# Fitting an antibody Fv to a NifU C-terminal domain

An aspartate at the end of a helix was the landmark of this site, a negative charge on the rim of a patch of leucines and isoleucines. It belonged to the target, the NIF system FeS cluster assembly NifU C-terminal domain-containing protein from the PVC group.

Target sequence: MKGIIYMEKKIRDMLEELRVHLQADGGDLEVVKIDGKNVDLRLKGACGCCPHATMTIKDGIQRILREKIDKDIVVERVE

Starting antibody Fv: VH: QVQLVQSGAEVKKPGASVKVSCKASGYTRSIVYIHWVRQAPGQGLEWMGYIIPQYSVTKYNEKFKGKATMTSDTSASTAYMELSSLRSDDTAVYYCARYTLIRNYFRYWGQGTTVTVSS VL: DIVMTQSPSTLSASVGDRVTITCKASQSIDNFLAWYQQKPGKAPKLLISDASSLQSGVPSRFSGSGSGTEFTLTISSLQPDDFATYFCQQYDVYPYTFGQGTKLEIK

A model of the two together, with the target as the first chain:
Amino acid sequence: MKGIIYMEKKIRDMLEELRVHLQADGGDLEVVKIDGKNVDLRLKGACGCCPHATMTIKDGIQRILREKIDKDIVVERVE
Amino acid sequence: QVQLVQSGAEVKKPGASVKVSCKASGYTRSIVYIHWVRQAPGQGLEWMGYIIPQYSVTKYNEKFKGKATMTSDTSASTAYMELSSLRSDDTAVYYCARYTLIRNYFRYWGQGTTVTVSS
Amino acid sequence: DIVMTQSPSTLSASVGDRVTITCKASQSIDNFLAWYQQKPGKAPKLLISDASSLQSGVPSRFSGSGSGTEFTLTISSLQPDDFATYFCQQYDVYPYTFGQGTKLEIK
């Protein structure tokens, strides 16, 4: 219980840090939902304007979260 | 602007190892990928993998797992690639190249590091 | 792995000629293809991204087209500076892969 809440906070904090870097390239993200290790994101601006950029950004964010927080984190893009 | 400066040429004997450096200069707030690409003499280009130095995230082309080890030192703005158990067919020019999270093609390249493996 | 096949391997042409280099992918890569120019002893230089997007500072005589599995690089009027080796590269899926190259030589 406590570990799941702490995990979700770590994920949210990391995603806020990543927003700064995305904004530098004209993109952004919105956290739609964090449910344990399942993360739903909406990609905005340059991040959301074409399918390949969207898929590459999702994979990159997922790899960063898995390396820094937990190997089983799953990131999904939502509309 | 952005410059990638690599370490100098190396001559090694079979069985040795070599560590190539790639120093990035120029300011960016973007998430940076440093890729490694090799080119054997008279041959085309082969993608070896990448590192995201800011987060120590790596991905290897399966062909080079066990041969190449990618690391970084963010305080020195430097990425490294170590090649182990060198063989003559590891003789190549090794390039580092860079893209950001949103732009995933190679606009910026290092000058290349020639590694020669001979007995 | 996606195999990228370029043709021709070598192309002889004269200044002023229009040339076309073809790149075929072993499966669809949508438009996730880049073209590079490489001169001897130098790193590759990006010319075109996303199959057709000309990079800043690249002469307008260079153009790219195609999608899916077949792509072309066209130089509308060759200049002396254009004699080099050209590579295509897919960046749709890992591992990223390059074509074997096309050497453009002066006739």

All structures and outcomes here were computed, and none was checked by experiment. Numbering runs sequentially along each chain and follows no antibody scheme.

In the starting model, that aspartate, target Asp25, met heavy-chain Ser30, Thr100, Ile102 and Arg103, while CDR-H2 lay against the helix bearing target Arg63 and Ile64. A script chose the replacements, and each variant was built on and compared with the baseline, the best design up to that point.

## CDR-L2 and the tip of CDR-H3

Light-chain Ser53Thr scored level with the baseline. Neither side chain kept a lasting contact with the target, so the extra methyl group probably had nothing to act on. Serine stayed.

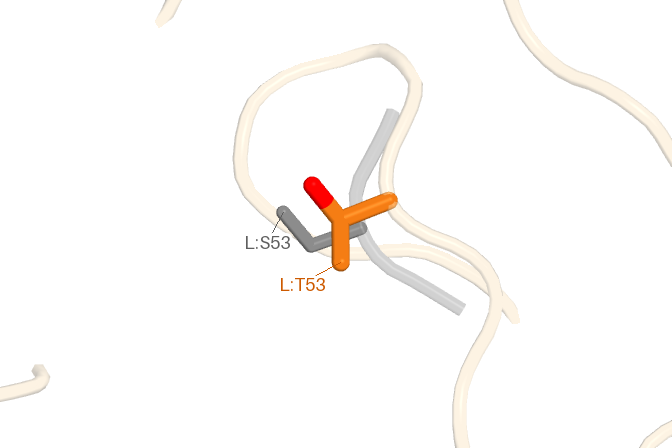
Light-chain Ser53Thr, with the old side chain gray and the new one orange; target residues, blue in close-ups, are too distant to appear here. Here and below, any dashes link polar atoms that lie close in one sampled model; a bond that most other predictions lack is treated as absent in the text.

Heavy-chain Ile102Leu left the modelled interface about as good as before and was not kept. Both isomers rested on target Ala46 and Cys47, and leucine exchanged packing on target Asp25 for Ile57, apparently an even trade.

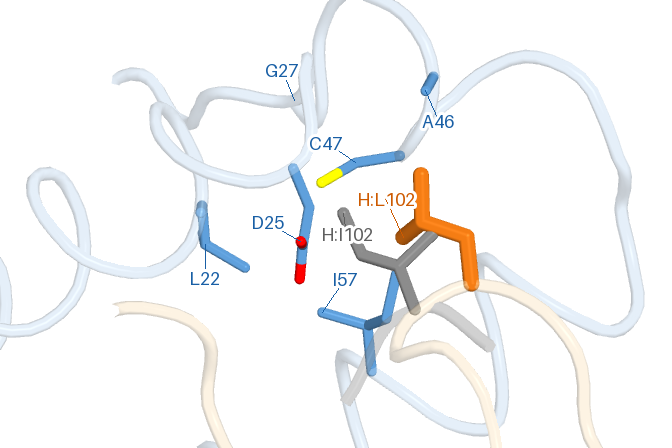
Heavy-chain Ile102Leu beside target Asp25, Ala46, Cys47 and Ile57.

## The loops around target His21 and Asp25

With heavy-chain Ile31His, the modelled interface deteriorated. Isoleucine in CDR-H1 had lain against target Leu18 and His21, whereas histidine found no stable partner. Heavy-chain Ser30 also lost its hydrogen bond to target Asp25, although heavy-chain Gln54 gained one to target His21. The polar ring was probably a poor substitute for aliphatic packing.

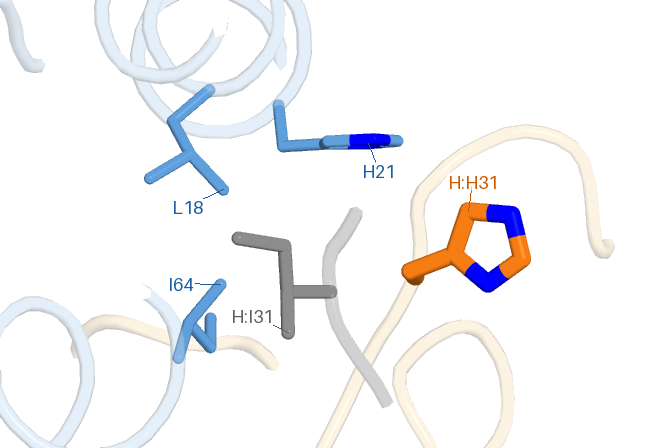
Heavy-chain Ile31His with target Leu18, His21 and Ile64.

The variant combining heavy-chain Gln54Ser, Thr58Glu and Ile102Tyr scored below the baseline. Serine gave up a glancing contact with target His21, and glutamate made a backbone hydrogen bond to target Arg63. Tyrosine settled on target Ala53, leaving Asp25, Ala46 and Cys47.

Heavy-chain Tyr33 picked up target Thr56, but the hydrogen bonds from heavy-chain Tyr55 to target Glu17 and heavy-chain Thr100 to target Asp25 disappeared. The bulky new ring may have shifted the fit, though no replacement was tested alone.

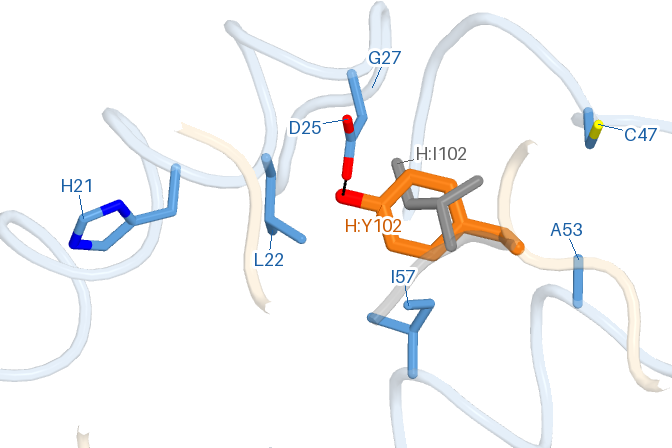
Heavy-chain Ile102Tyr near target Asp25, Cys47, Ala53 and Ile57.

Heavy-chain Tyr55Asn, Thr100Tyr and Asn104Leu together scored far below the baseline. The complex could not be modelled reliably, so only the old contacts offered clues. The original tyrosine had covered target Met14, Leu18, Ile64 and Lys68 and hydrogen-bonded to Glu17, while the threonine and asparagine had bonded to target Asp25 and His52. Disturbing all these areas at once was plausibly too much.

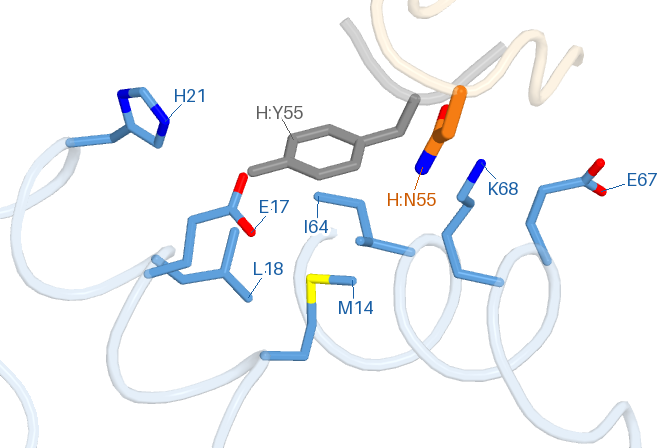
Heavy-chain Tyr55Asn laid onto the earlier pose, among target Met14, Glu17, Leu18, Ile64 and Lys68.

A variant with heavy-chain Thr100His and light-chain Tyr91Ser and Tyr94Arg was expected to be a much weaker binder. No trustworthy binding orientation emerged. The threonine had hydrogen-bonded to target Asp25, while the CDR-L3 tyrosines had only grazed target His52 and Asp59. Histidine may have crowded the aspartate, or the tyrosines may have supported neighbouring loops.

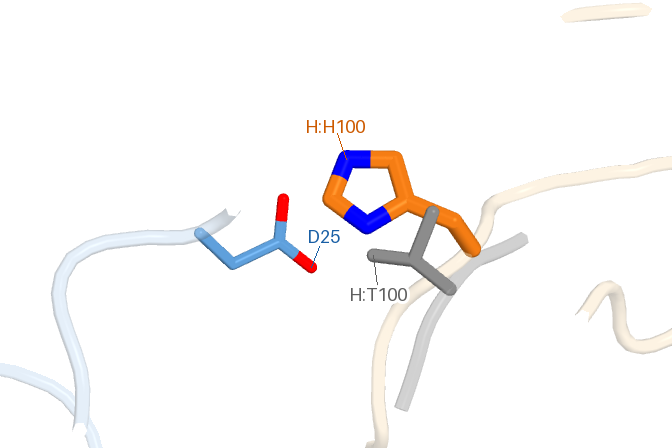
Heavy-chain Thr100His superimposed on the earlier pose, next to target Asp25.

Heavy-chain Tyr55Phe, Thr100Phe and Arg103Gln made the modelled interface deteriorate. Heavy-chain Phe55 preserved the ring's packing and added a backbone hydrogen bond to target Lys68, but had no hydroxyl for target Glu17. The other replacements removed the hydrogen bond and salt bridge to target Asp25. These polar losses likely outweighed the gains, which included heavy-chain Asn104 packing against target His52.

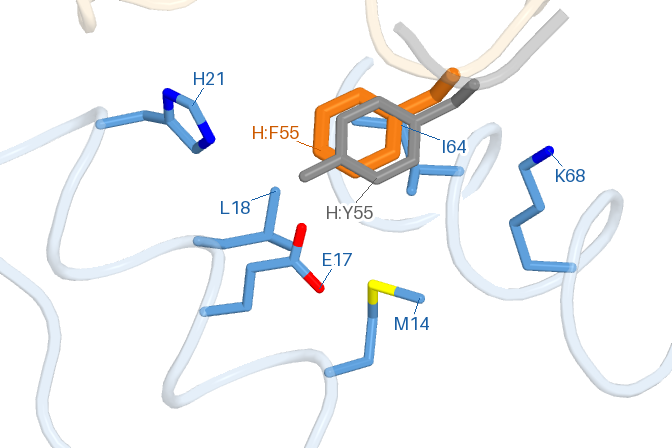
Heavy-chain Tyr55Phe with target Met14, Glu17, Leu18, Ile64 and Lys68.

For heavy-chain Arg29Gln, predicted binding was essentially unchanged, and arginine remained. The hydrogen bond to target His21 came from the backbone, which either residue could supply.

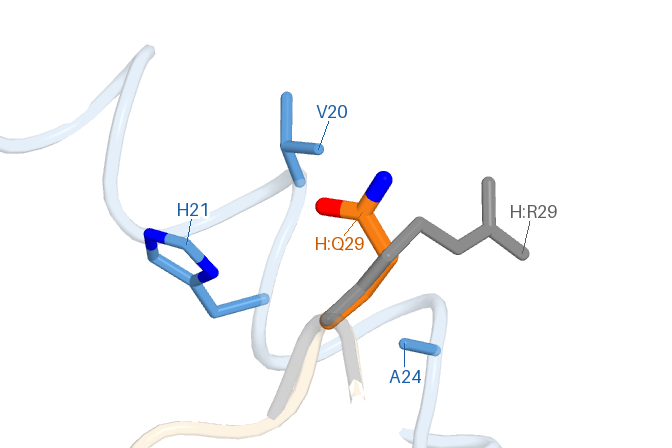
Heavy-chain Arg29Gln beside target Val20, His21 and Ala24.

## CDR-H3 between the target helices

Heavy-chain Leu101Met scored above the baseline and was carried forward. Leucine had touched target Leu22 and Ile57. Methionine kept Leu22, reached target Thr56 and Gly60, and made a backbone hydrogen bond to Thr56. Its flexible, unbranched side chain probably fitted more easily between the helices, where glycine leaves room.

Nearby, heavy-chain Arg103 gained a hydrogen bond to the backbone of target Asp25. Heavy-chain Ser30 lost its bond to that residue, suggesting this bond was dispensable.

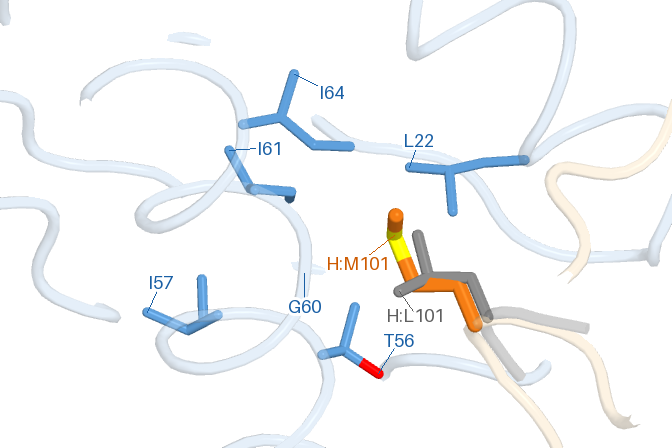
Heavy-chain Leu101Met among target Leu22, Thr56, Ile57 and Gly60.

Adding heavy-chain Val57Leu, Tyr99Phe and Met101Phe gave a variant expected to be a weaker binder. Leucine kept valine's partners, and heavy-chain Phe99 lost a marginal contact with target Asp59. Heavy-chain Phe101 spread across target Leu18, Leu22, Gly60, Ile61 and Ile64, and the heavy-chain Ser30 bond returned.

However, heavy-chain Arg103 lost its salt bridge to target Asp25, and heavy-chain Ile52 and Tyr55 stopped packing against target Ile64 and Glu17, respectively. The larger ring may have gained its contacts at its neighbours' expense, although its effect was not isolated.

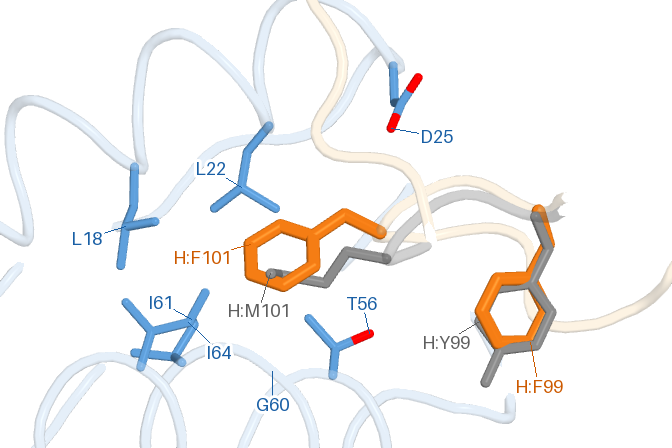
Heavy-chain Met101Phe and Tyr99Phe with target Leu18, Leu22, Asp25, Ile61 and Ile64.

## The rims at target His21 and His52

With heavy-chain Arg29Pro and Ser30Ala plus light-chain Tyr96Phe, the modelled interface improved, and all three entered the baseline. Proline retained the backbone hydrogen bond to target His21 and added packing against Ala24. Alanine sat on target Asp25 as serine had, and phenylalanine kept tyrosine's contact with target Met55. Proline's added contact and rigidity offered one explanation, but the gain belonged to the set.

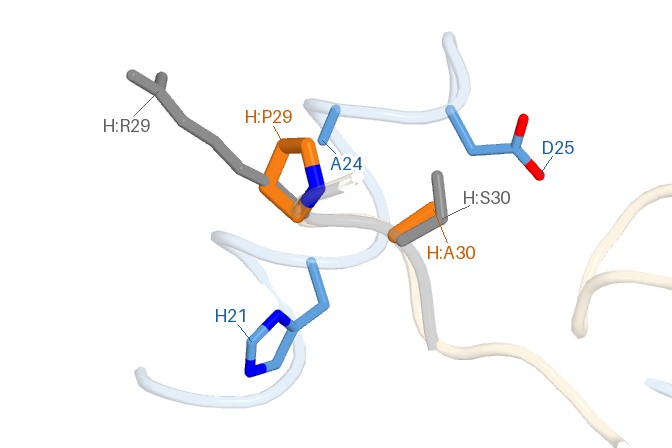
Heavy-chain Arg29Pro and Ser30Ala facing target His21, Ala24 and Asp25.

Heavy-chain Gln54Lys scored about the same as the baseline and was not adopted. Glutamine had only brushed target His21, whereas lysine lay against it and formed a salt bridge with target Glu17. The cost of desolvating the charges and ordering a long side chain may have cancelled the benefit.

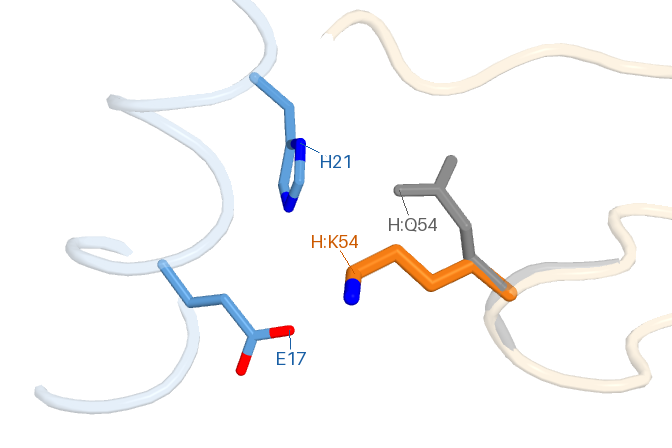
Heavy-chain Gln54Lys with target Glu17 and His21.

Heavy-chain Asn104Pro made no clear difference to predicted binding, so asparagine stayed. Proline gave up the hydrogen bond to target His52 but packed against both His52 and Met55. Heavy-chain Val57 gained target Ile64 while heavy-chain Met101 lost target Leu22, and the changes seemed to balance.

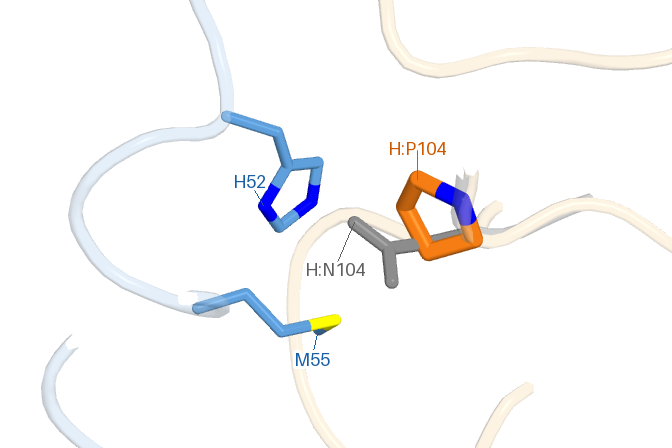
Heavy-chain Asn104Pro beside target His52 and Met55.

## Along the helix bearing target Asp59

The heavy-chain Tyr99Ser variant was expected to be a stronger binder and became the baseline. Tyrosine had only skimmed target Asp59, and serine made no persistent target contact, so the effect appeared indirect.

Heavy-chain Tyr33 and Tyr50 released their hydrogen bonds to target Asp59, which instead formed a salt bridge with heavy-chain Lys59. Heavy-chain Gln54 also gained a hydrogen bond to target His21, and heavy-chain Val57 met target Ile64. Removing bulk at the base of CDR-H3 may have let the surrounding loops settle differently.

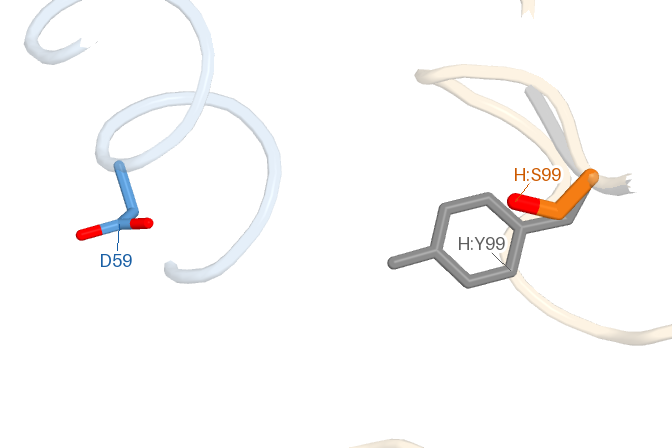
Heavy-chain Tyr99Ser near target Asp59.

After heavy-chain Ser56Ile, the modelled interface held steady, and serine was retained. Either residue just reached target Glu67, probably too peripherally for added hydrophobic surface to matter.

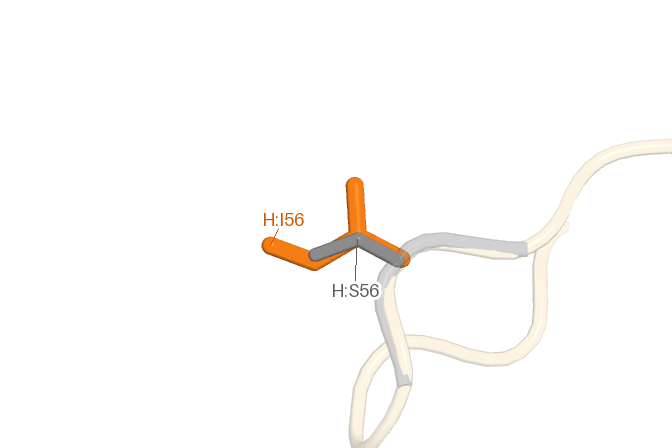
Heavy-chain Ser56Ile, with no target residue near enough to be drawn.

Heavy-chain Tyr33Arg and Thr100Val with light-chain Phe96Arg scored far below the baseline. The variant had no dependable placement on the target. The tyrosine had lain at the edge of target Thr56 and Gly60, and the phenylalanine against Thr56, so the arginines may have brought charge into a confined space. Valine matched threonine's shape but lacked the hydroxyl for target Asp25. These possible causes could not be separated.

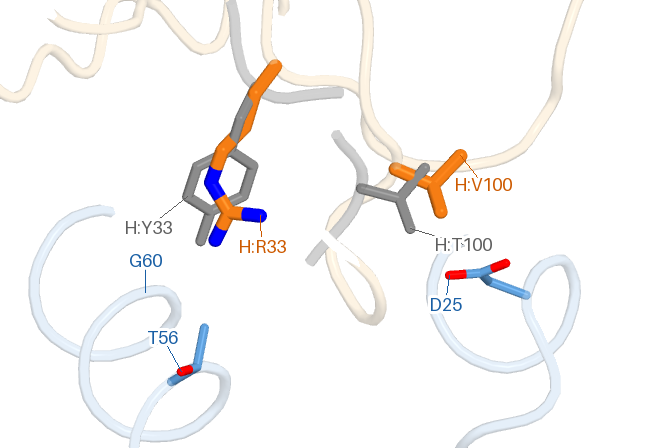
Heavy-chain Thr100Val and Tyr33Arg laid onto the earlier pose, with target Asp25, Thr56 and Gly60.

## The whole interface

The best design carried heavy-chain Arg29Pro, Ser30Ala, Tyr99Ser and Leu101Met with light-chain Tyr96Phe. It scored far above the starting Fv, and its interface was predicted with confidence.

Final design: VH: QVQLVQSGAEVKKPGASVKVSCKASGYTPAIVYIHWVRQAPGQGLEWMGYIIPQYSVTKYNEKFKGKATMTSDTSASTAYMELSSLRSDDTAVYYCARSTMIRNYFRYWGQGTTVTVSS VL: DIVMTQSPSTLSASVGDRVTITCKASQSIDNFLAWYQQKPGKAPKLLISDASSLQSGVPSRFSGSGSGTEFTLTISSLQPDDFATYFCQQYDVYPFTFGQGTKLEIK

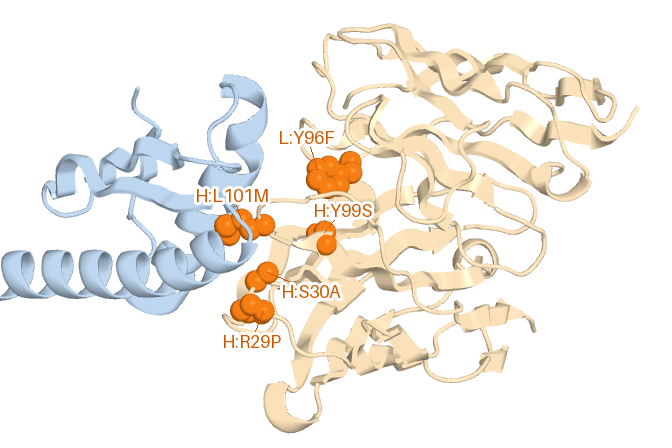
The final complex, with the target pale blue, the binder pale orange and the side chains that differ from the start as orange spheres.

The predictions favored polar partners for target Asp25: a small hydroxyl side chain at heavy-chain 100 and arginine at heavy-chain 103. Every variant replacing heavy-chain Thr100 scored lower, though each also carried other replacements. For packing, they favored flexible methionine at heavy-chain 101, isoleucine at heavy-chain 31, and isoleucine or leucine at heavy-chain 102. Heavy-chain Tyr55 supplied both a ring for the helical surface and a hydrogen bond to target Glu17, while light-chain aromatics covered target His52 and Thr56.

Around that core, the models preferred a small serine at heavy-chain 99 and, as a group, heavy-chain Pro29 and Ala30 with light-chain Phe96. They disfavored histidine at heavy-chain 31, along with combinations that put aromatic rings at heavy-chain 100 to 102, stripped target Asp25 of its CDR-H3 partners, or introduced arginines near target Thr56.